Designing an antibody Fv against the protease Prp

The target is the ribosomal processing cysteine protease Prp from Spirochaetota: MWLASEPSQVHIDIVLAPDGIIRRVRADGHAGKAAAGNNLLCAAITVLLRSLFESWSRYPGVTLDGAAARPGQLAFRLEAFDPALTATLRGGSDILLVGLAGLQREYPDGLVVEIE

The starting antibody Fv, numbered sequentially along each chain, is: VH: EVQLVQSGAEVKKPGASVKVSCKASGYVTDLGVIHWVRQAPGQGLEWMGRIDIFTGVTNYAQKFQGRVTMTRDTSISTAYMELSRLRSDDTAVYYCARARLKYWGQGTLVTVSS VL: QSVLTQPPSVSEAPRQRVTISCSGSSSNIGDNDVHWYQQLPGKAPKLLIYYNDERPAGVSDRFSGSKSGTSASLAISGLQSEDEADYYCAADDSSDDVWVFGGGTKLTVL

Predicted structure:
């Protein structure tokens, strides 16, 4: 019947350490390829990922490797942080994960989150 | 660190169904994906599908659409793959895997014979 | 029948270098990261390279990966008898939202 060509799913790969702090985030190229029907999802994902990256990059005790990629692309790694920031970074990590879970509920066929 | 432990080997007759379980340990999160991959004797790896742990949404390889059902029970950190209407060429080792197939279960041999 | 095309076998002498190719399309390798798996006889597959060119912890720097266009390569330098295994490339395919494997390459060290 319908089965139109759907936009590809957005894939996000996250490395989450046992301390609850995200160590790595990578969008699998899909964030930059959103079709018309997925523009809102891609924008929301971009805001979440970029906000975490920019927030953490402002802390003098945080070392990030990677880049805020072009719109729809992002990959970064937390290389080191001042242990005094542990609670702060855990809070940011929680917000990102809660945000991604919320987007999965709203767009259950559009977003895949792989956690290592 | 992260371990995936699968249920034991099964012997089935053609026409039956098999349900393989995959329990995750050493890992605590509501998010993630479990993949199922099989390998027939002497053959390559064949992706069967995946299930999103949080939403329960599945994506199946076209070859298995209609015969495979993937489910999960988050309360016991266990995913399941059920394959129905078995035939002899379904004899294979069935693996579960997680994190972009970084962590693999030990495999479950399913033998389909009369 | 595999979506990604690999040579069925390659062979090379010890201490030499070998390259295993993986050819796909724009919807898989073109748009998505490529991952490589090593499978020793009788064992489950092991992640060898992910995200095109990155090595997980514990993987020797003799293994390297690359991607260009719709093709990817795994290179193994300083070949050892322990490298005899089957090697698989894999990627997401955005056209169907599925994962695809190559057919596998059997490496023989002669």
């Amino acid at each position: 019947m319908w089965l139109a060509s759907e936009p590809s799913q957005v894939h996000i790969d996250i490395v989450l350490a046992p301390d609850g702090i995200i160590r790595r985030v990578r969008a699998d190229g899909h964030a930059g390829k959103a079709a018309a029907g997925n523009n809102l999802l891609c924008a929301a994902i971009t805001v979440l990922l970029r906000s975490l990256f920019e927030s953490w990059s402002r802390y003098p005790g945080v070392t990030l490797d990677g880049a805020a990629a072009r719109p729809g692309q992002l990959a970064f790694r937390l290389e080191a942080f001042d242990p005094a920031l542990t609670a702060t970074l855990r809070g940011g990590s929680d917000i990102l994960l809660v945000g991604l879970a919320g987007l999965q509920r709203e767009y259950p066929d559009g977003l895949v989150v792989e956690i290592e | 660190e992260v371990q995936l432990v699968q249920s034991g080997a099964e012997v089935k007759k053609p026409g039956a169904s098999v349900k393989v379980s995959c329990k995750a340990s050493g890992y605590v999160t509501d998010l993630g994906v479990i993949h199922w991959v099989r390998q027939a004797p002497g053959q390559g790896l064949e992706w069967m599908g995946r299930i999103d742990i949080f939403t329960g949404v599945t994506n199946y390889a076209q070859k298995f659409q209609g015969r495979v059902t993937m489910t999960r029970d988050t309360s016991i950190s266990t995913a399941y793959m059920e394959l129905s209407r078995l035939r002899s060429d379904d004899t294979a080792v069935y693996y579960c895997a997680r994190a972009r197939l970084k962590y693999w279960g030990q495999g479950t041999l399913v033998t389909v014979s009369s | 029948q595999s979506v990604l095309t690999q040579p069925p076998s390659v062979s090379e002498a010890p201490r030499q270098r070998v390259t295993i190719s993986c050819s796909g399309s724009s919807s898989n390798i073109g748009d998505n990261d490529v991952h490589w798996y090593q499978q020793l006889p009788g064992k489950a597959p092991k992640l060898l390279i992910y995200y095109n060119d990155e090595r997980p912890a514990g993987v020797s720097d003799r293994f390297s990966g690359s991607k260009s266009g719709t093709s990817a390569s795994l290179a193994i330098s300083g070949l050892q008898s322990e490298d005899e295994a089957d090697y698989y490339c894999a990627a997401d395919d955005s056209s169907d939202d599925v994962w695809v494997f190559g057919g596998g390459t059997k490496l023989t060290v002669l």

Every structure and outcome here is a prediction model's view of the interface, and none is a laboratory measurement.

What happens when the starting design takes three changes: light Asp33 to Tyr, light Tyr51 to Val and light Glu54 to His? It is predicted to bind far more weakly. Originally, light Asp33 forms a salt bridge with target Arg26, light Glu54 pairs with target Arg24 and Arg26, and light Tyr51 lies against both arginines and target Asp13. The variant cannot be placed reliably, plausibly because this basic patch loses two acidic partners and an aromatic cover at once.

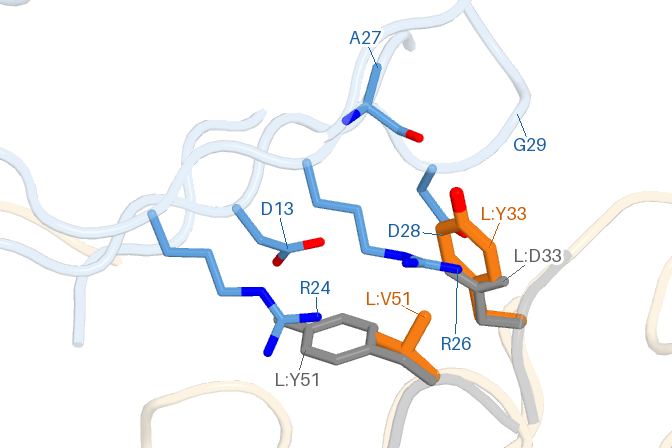
Light Asp33 to Tyr and Tyr51 to Val are overlaid on the earlier pose near target Asp13, Arg24 and Arg26, with old side chains gray, new ones orange and target residues blue. Only one of the repeated predictions is pictured each time, with dashes for its possible hydrogen bonds; the description keeps to bonds found in a majority of the models.

How does the starting design respond to heavy Thr29 to Asn? It comes out far behind in the prediction. The threonine only grazes target Ile115, and the model finds no dependable arrangement with asparagine. So faint a contact does not explain so large a loss.

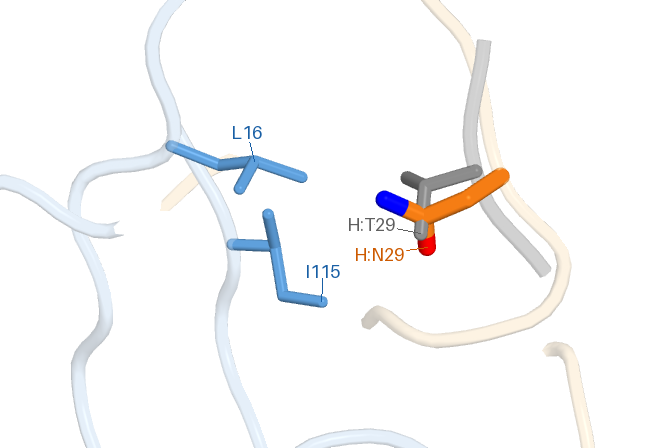
Heavy Thr29 to Asn is shown with target Leu16 and Ile115.

What about heavy Arg50 to Asn? By the model, this design is much less likely to bind. The arginine, in the second heavy loop, hydrogen-bonds to target Gln9. Shorter, neutral asparagine may not span that distance, though the new complex is too uncertain to check.

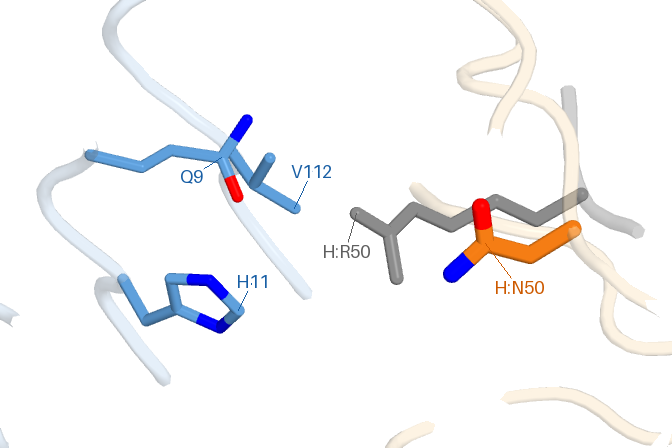
Heavy Arg50 to Asn appears beside target Gln9, His11 and Val112.

Where does a design with heavy Tyr27 to Arg, heavy Leu31 to Ile and heavy Phe54 to Tyr land? It is about level in the prediction, so the starting design remains the current lead. Heavy position 27 leaves target Ile115 for target Pro18 and the Ala17 backbone. Heavy Ile31 keeps target Ile115 but trades Ala101 for Val113, while heavy Tyr54 gives up target Gln104 and gains a hydrogen bond to Arg105. Heavy Arg100 and Lys102 lose some packing, so gains and losses may cancel.

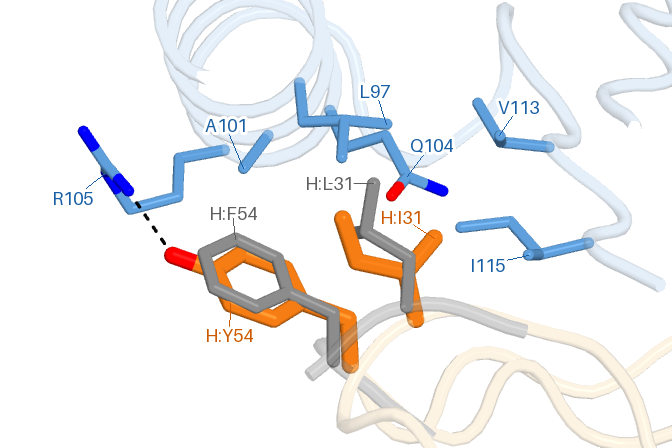
Heavy Leu31 to Ile and Phe54 to Tyr are drawn with target Ala101, Arg105, Val113 and Ile115.

Does light Asp97 to Asn make a difference? Predicted binding is essentially unchanged, and the change is set aside. In the third light loop, aspartate touches target Ser8 and Gln9 and hydrogen-bonds to the latter's backbone. Asparagine keeps only the packing against target Gln9, suggesting that the negative charge is dispensable.

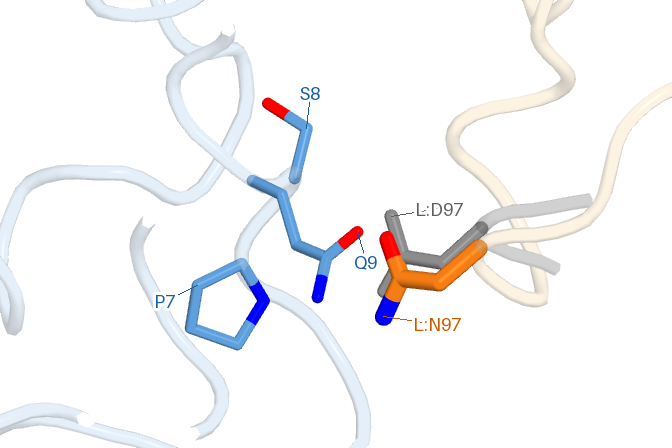
Light Asp97 to Asn is shown near target Pro7, Ser8 and Gln9.

How do light Asp31 to Pro and light Tyr51 to Met fare together? The design is far inferior by the score, with no trustworthy placement. Proline cannot reproduce the aspartate's salt bridge to target Lys33 and may distort the first light loop. Methionine lacks the flat ring that rests on target Asp13, Arg24 and Arg26. Either change could be responsible.

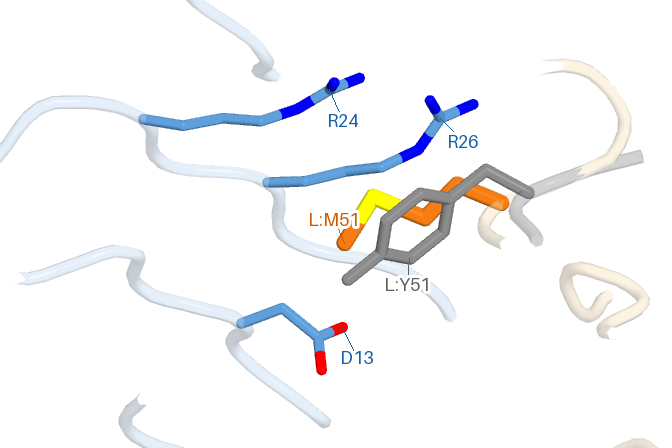
Light Tyr51 to Met appears with target Asp13, Arg24 and Arg26.

What follows from heavy Tyr27 to Asp, heavy Arg50 to Lys and heavy Arg100 to Thr? Binding is predicted to be much weaker, and the complex is poorly defined. In the current lead, heavy Tyr27 touches target Ile115, heavy Arg50 bonds to target Gln9, and heavy Arg100 makes a salt bridge to target Asp13 and a backbone hydrogen bond to Glu114. Removing a positive charge beside these acids looks costly, but its share cannot be separated.

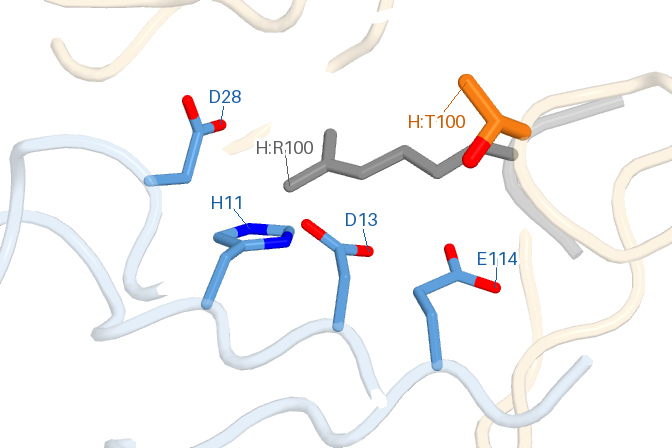
Heavy Arg100 to Thr is overlaid on the earlier pose near target Asp13 and Glu114.

And if heavy Val28 goes to Lys? This design is predicted to bind more tightly and becomes the current lead. Valine has no consistent contact, whereas lysine lies against target Pro18 and hydrogen-bonds to its backbone. Nearby, heavy Thr29 gains packing on target Leu16, and heavy Leu31 on target Val113. The longer side chain seems to give the first heavy loop another foothold.

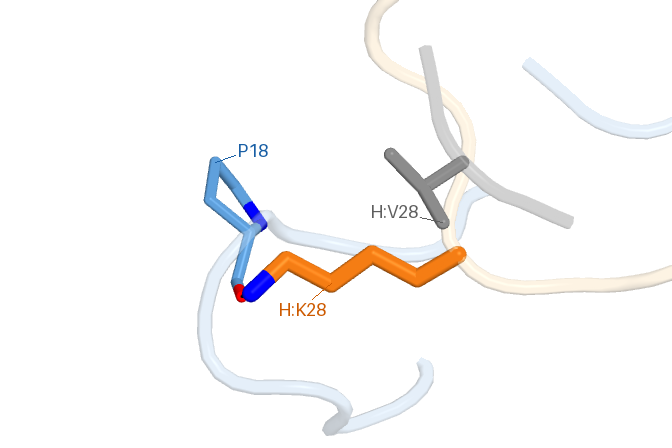
Heavy Val28 to Lys is shown beside target Pro18.

What comes of heavy Lys28 to Glu, light Ser94 to Arg and light Asp97 to Leu? The design falls far behind the current lead in the prediction. Glutamate reverses the charge next to target Pro18, arginine adds bulk where serine just brushes target Pro7 and Ser8, and leucine sets a nonpolar group by target Gln9. Without a reliable structure, all three remain suspects.

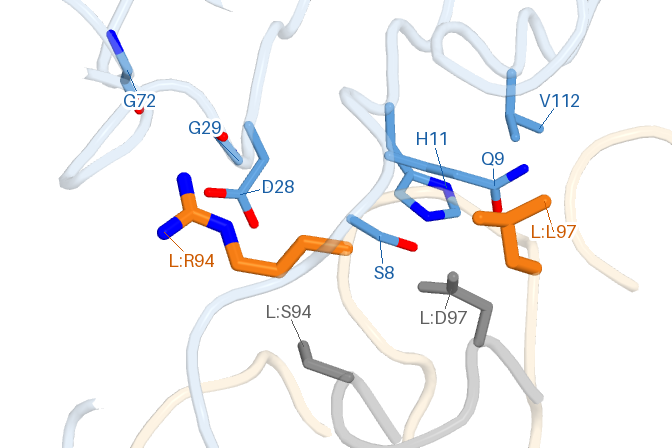
Light Ser94 to Arg and Asp97 to Leu are overlaid on the earlier pose near target Ser8, Gln9 and His11.

How does the pairing of heavy Gly32 to Thr and light Tyr51 to Gln compare? It is much less likely to bind, by the model. Glycine skims target Val113 and Ile115, while tyrosine hydrogen-bonds to target Asp13 and leans on Arg26. Neither replacement holds a lasting contact, the antibody shifts, and heavy Lys28 loses target Pro18. Crowding at the glycine site or loss of the ring could drive that movement.

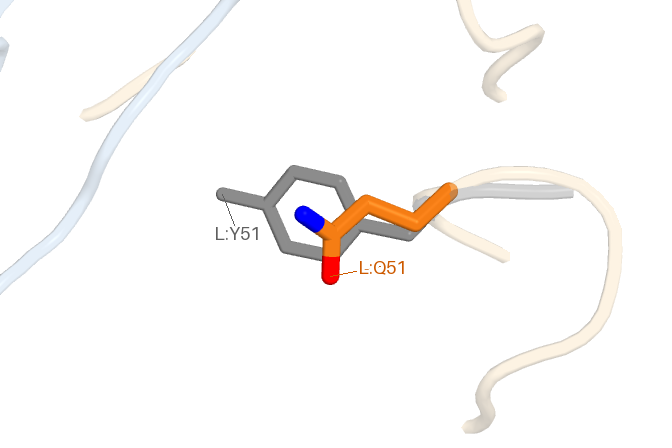
Light Tyr51 to Gln is shown with the old binder overlaid on the new pose and no target residue close enough to draw.

What is the effect of heavy Arg100 to Met, light Ser26 to Thr and light Tyr51 to Gln? The design is far inferior by the score, and its placement is uncertain. Light Ser26 has no regular contact, but heavy Arg100 and light Tyr51 both engage target Asp13. Losing the charge and the ring around that acid is the likelier cause.

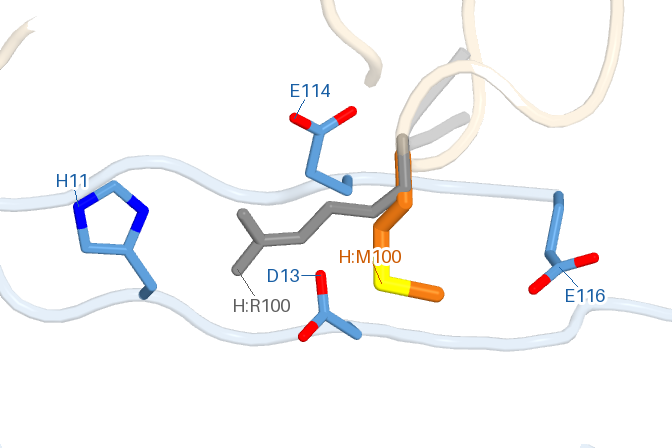
Heavy Arg100 to Met appears with target His11, Asp13, Glu114 and Glu116.

Where do heavy Val33 to Thr, heavy Asp52 to Thr and light Asp97 to Asn take the design? It comes out ahead in the prediction, and all three changes join heavy Lys28 in the current lead. Heavy position 33 exchanges packing on target Glu114 for hydrogen bonds to the target Val113 backbone. Heavy Thr52 drops the aspartate's bond to target Gln104, while light Asn97 adds bonds to the backbone of target Pro7 and Gln9. Heavy Leu31 also reaches target Leu100, though heavy Lys28 loses its hydrogen bond. The new backbone bonding may explain the gain, but no single change can be credited.

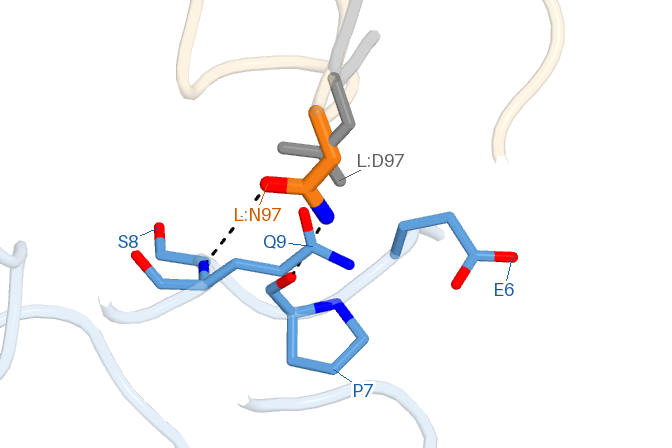
Light Asp97 to Asn is drawn with target Glu6, Pro7, Ser8 and Gln9.

What about heavy Thr33 to Ser, heavy Thr55 to His and heavy Asn59 to Asp? This design is predicted to bind far more weakly and has no convincing placement. Serine removes a methyl group from the residue bonding to target Val113, histidine adds bulk against target Gln104, and aspartate puts a charge on a hydrogen-bond partner of target Gln9. Any of these might upset the fit.

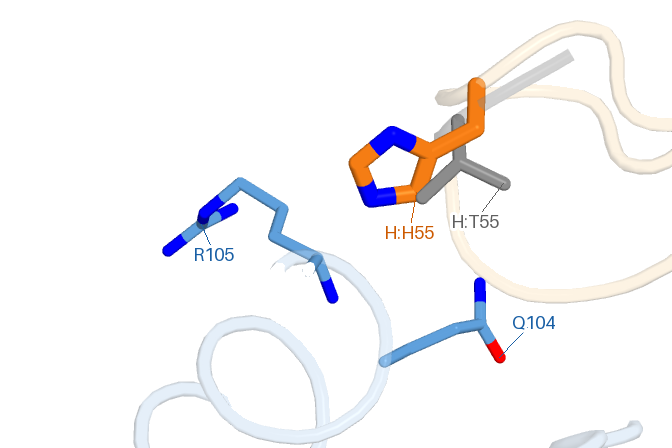
Heavy Thr55 to His is shown near target Gln104 and Arg105.

How do heavy Phe54 to Leu and heavy Thr55 to Val perform? The design is more likely to bind, by the model, and becomes the current lead. Leucine preserves the ring's contacts with target Ala101 and Arg105. Valine keeps threonine's contact with target Gln104 and adds Arg105 and Pro108. Compact nonpolar side chains appear to suit this helix and the adjoining loop, although neither change is tested alone.

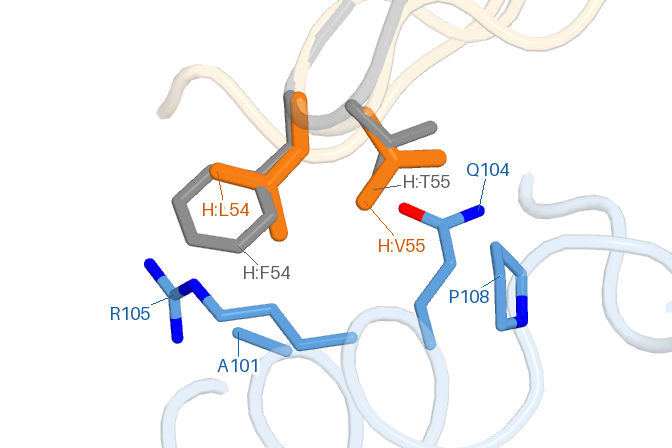
Heavy Phe54 to Leu and Thr55 to Val appear with target Ala101, Gln104, Arg105 and Pro108.

What does heavy Thr29 to Val do? The design roughly ties with the current lead by the score and is not kept. Both residues rest against target Ile115. Given asparagine's earlier result, a small branched shape may matter more here than the hydroxyl group.

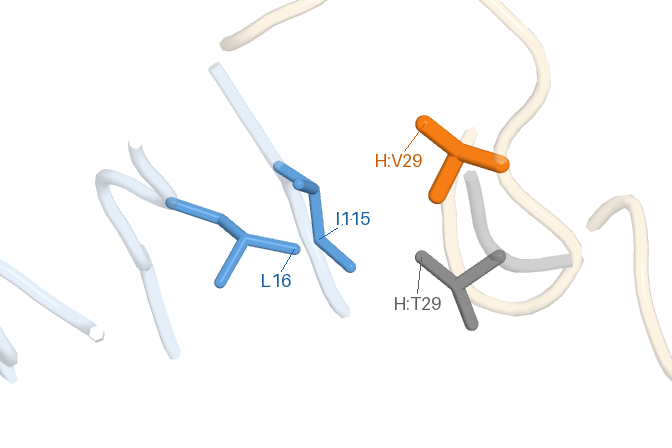
Heavy Thr29 to Val is shown with target Leu16 and Ile115.

The best design overall carries heavy Lys28, Thr33, Thr52, Leu54 and Val55 with light Asn97. Its interface is confidently modelled, and it is predicted to bind far more tightly than the start.

Its sequence is: VH: EVQLVQSGAEVKKPGASVKVSCKASGYKTDLGTIHWVRQAPGQGLEWMGRITILVGVTNYAQKFQGRVTMTRDTSISTAYMELSRLRSDDTAVYYCARARLKYWGQGTLVTVSS VL: QSVLTQPPSVSEAPRQRVTISCSGSSSNIGDNDVHWYQQLPGKAPKLLIYYNDERPAGVSDRFSGSKSGTSASLAISGLQSEDEADYYCAADDSSDNVWVFGGGTKLTVL

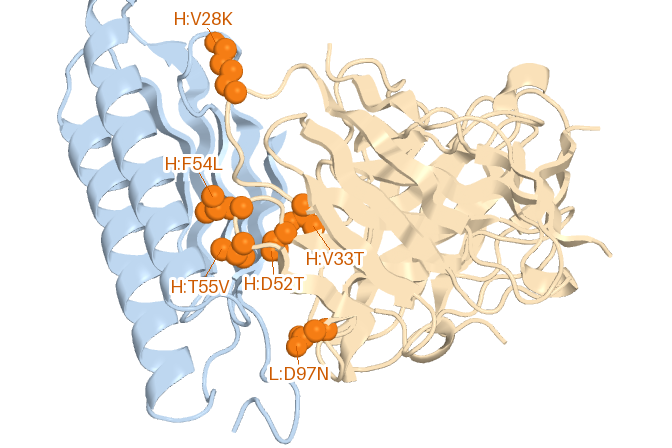
The whole final complex has the target in pale blue, the binder in pale orange and the side chains that differ from the start as orange spheres.

Against this target, the predictions favor nonpolar side chains at heavy 31, 54 and 55 along the helix bearing target Ala101 and Arg105, a small branched residue at heavy 29 beside target Ile115, and lysine at heavy 28 reaching target Pro18. They also favor hydrogen-bonding groups: heavy Thr33 for the target Val113 backbone, and heavy Arg50, heavy Asn59 and light Asn97 around target Gln9.

Across the target's strands, the favored designs match charges, with heavy Arg100 and Lys102 facing target Asp13 and Glu116, and light Asp33 and Glu54 facing target Arg26 and Arg24 beside the ring of light Tyr51. The clearest changes to avoid are asparagine at heavy 29 or heavy 50. Every design replacing light Tyr51 or heavy Arg100 also falls far behind in the prediction, though always alongside other changes, so both are best kept.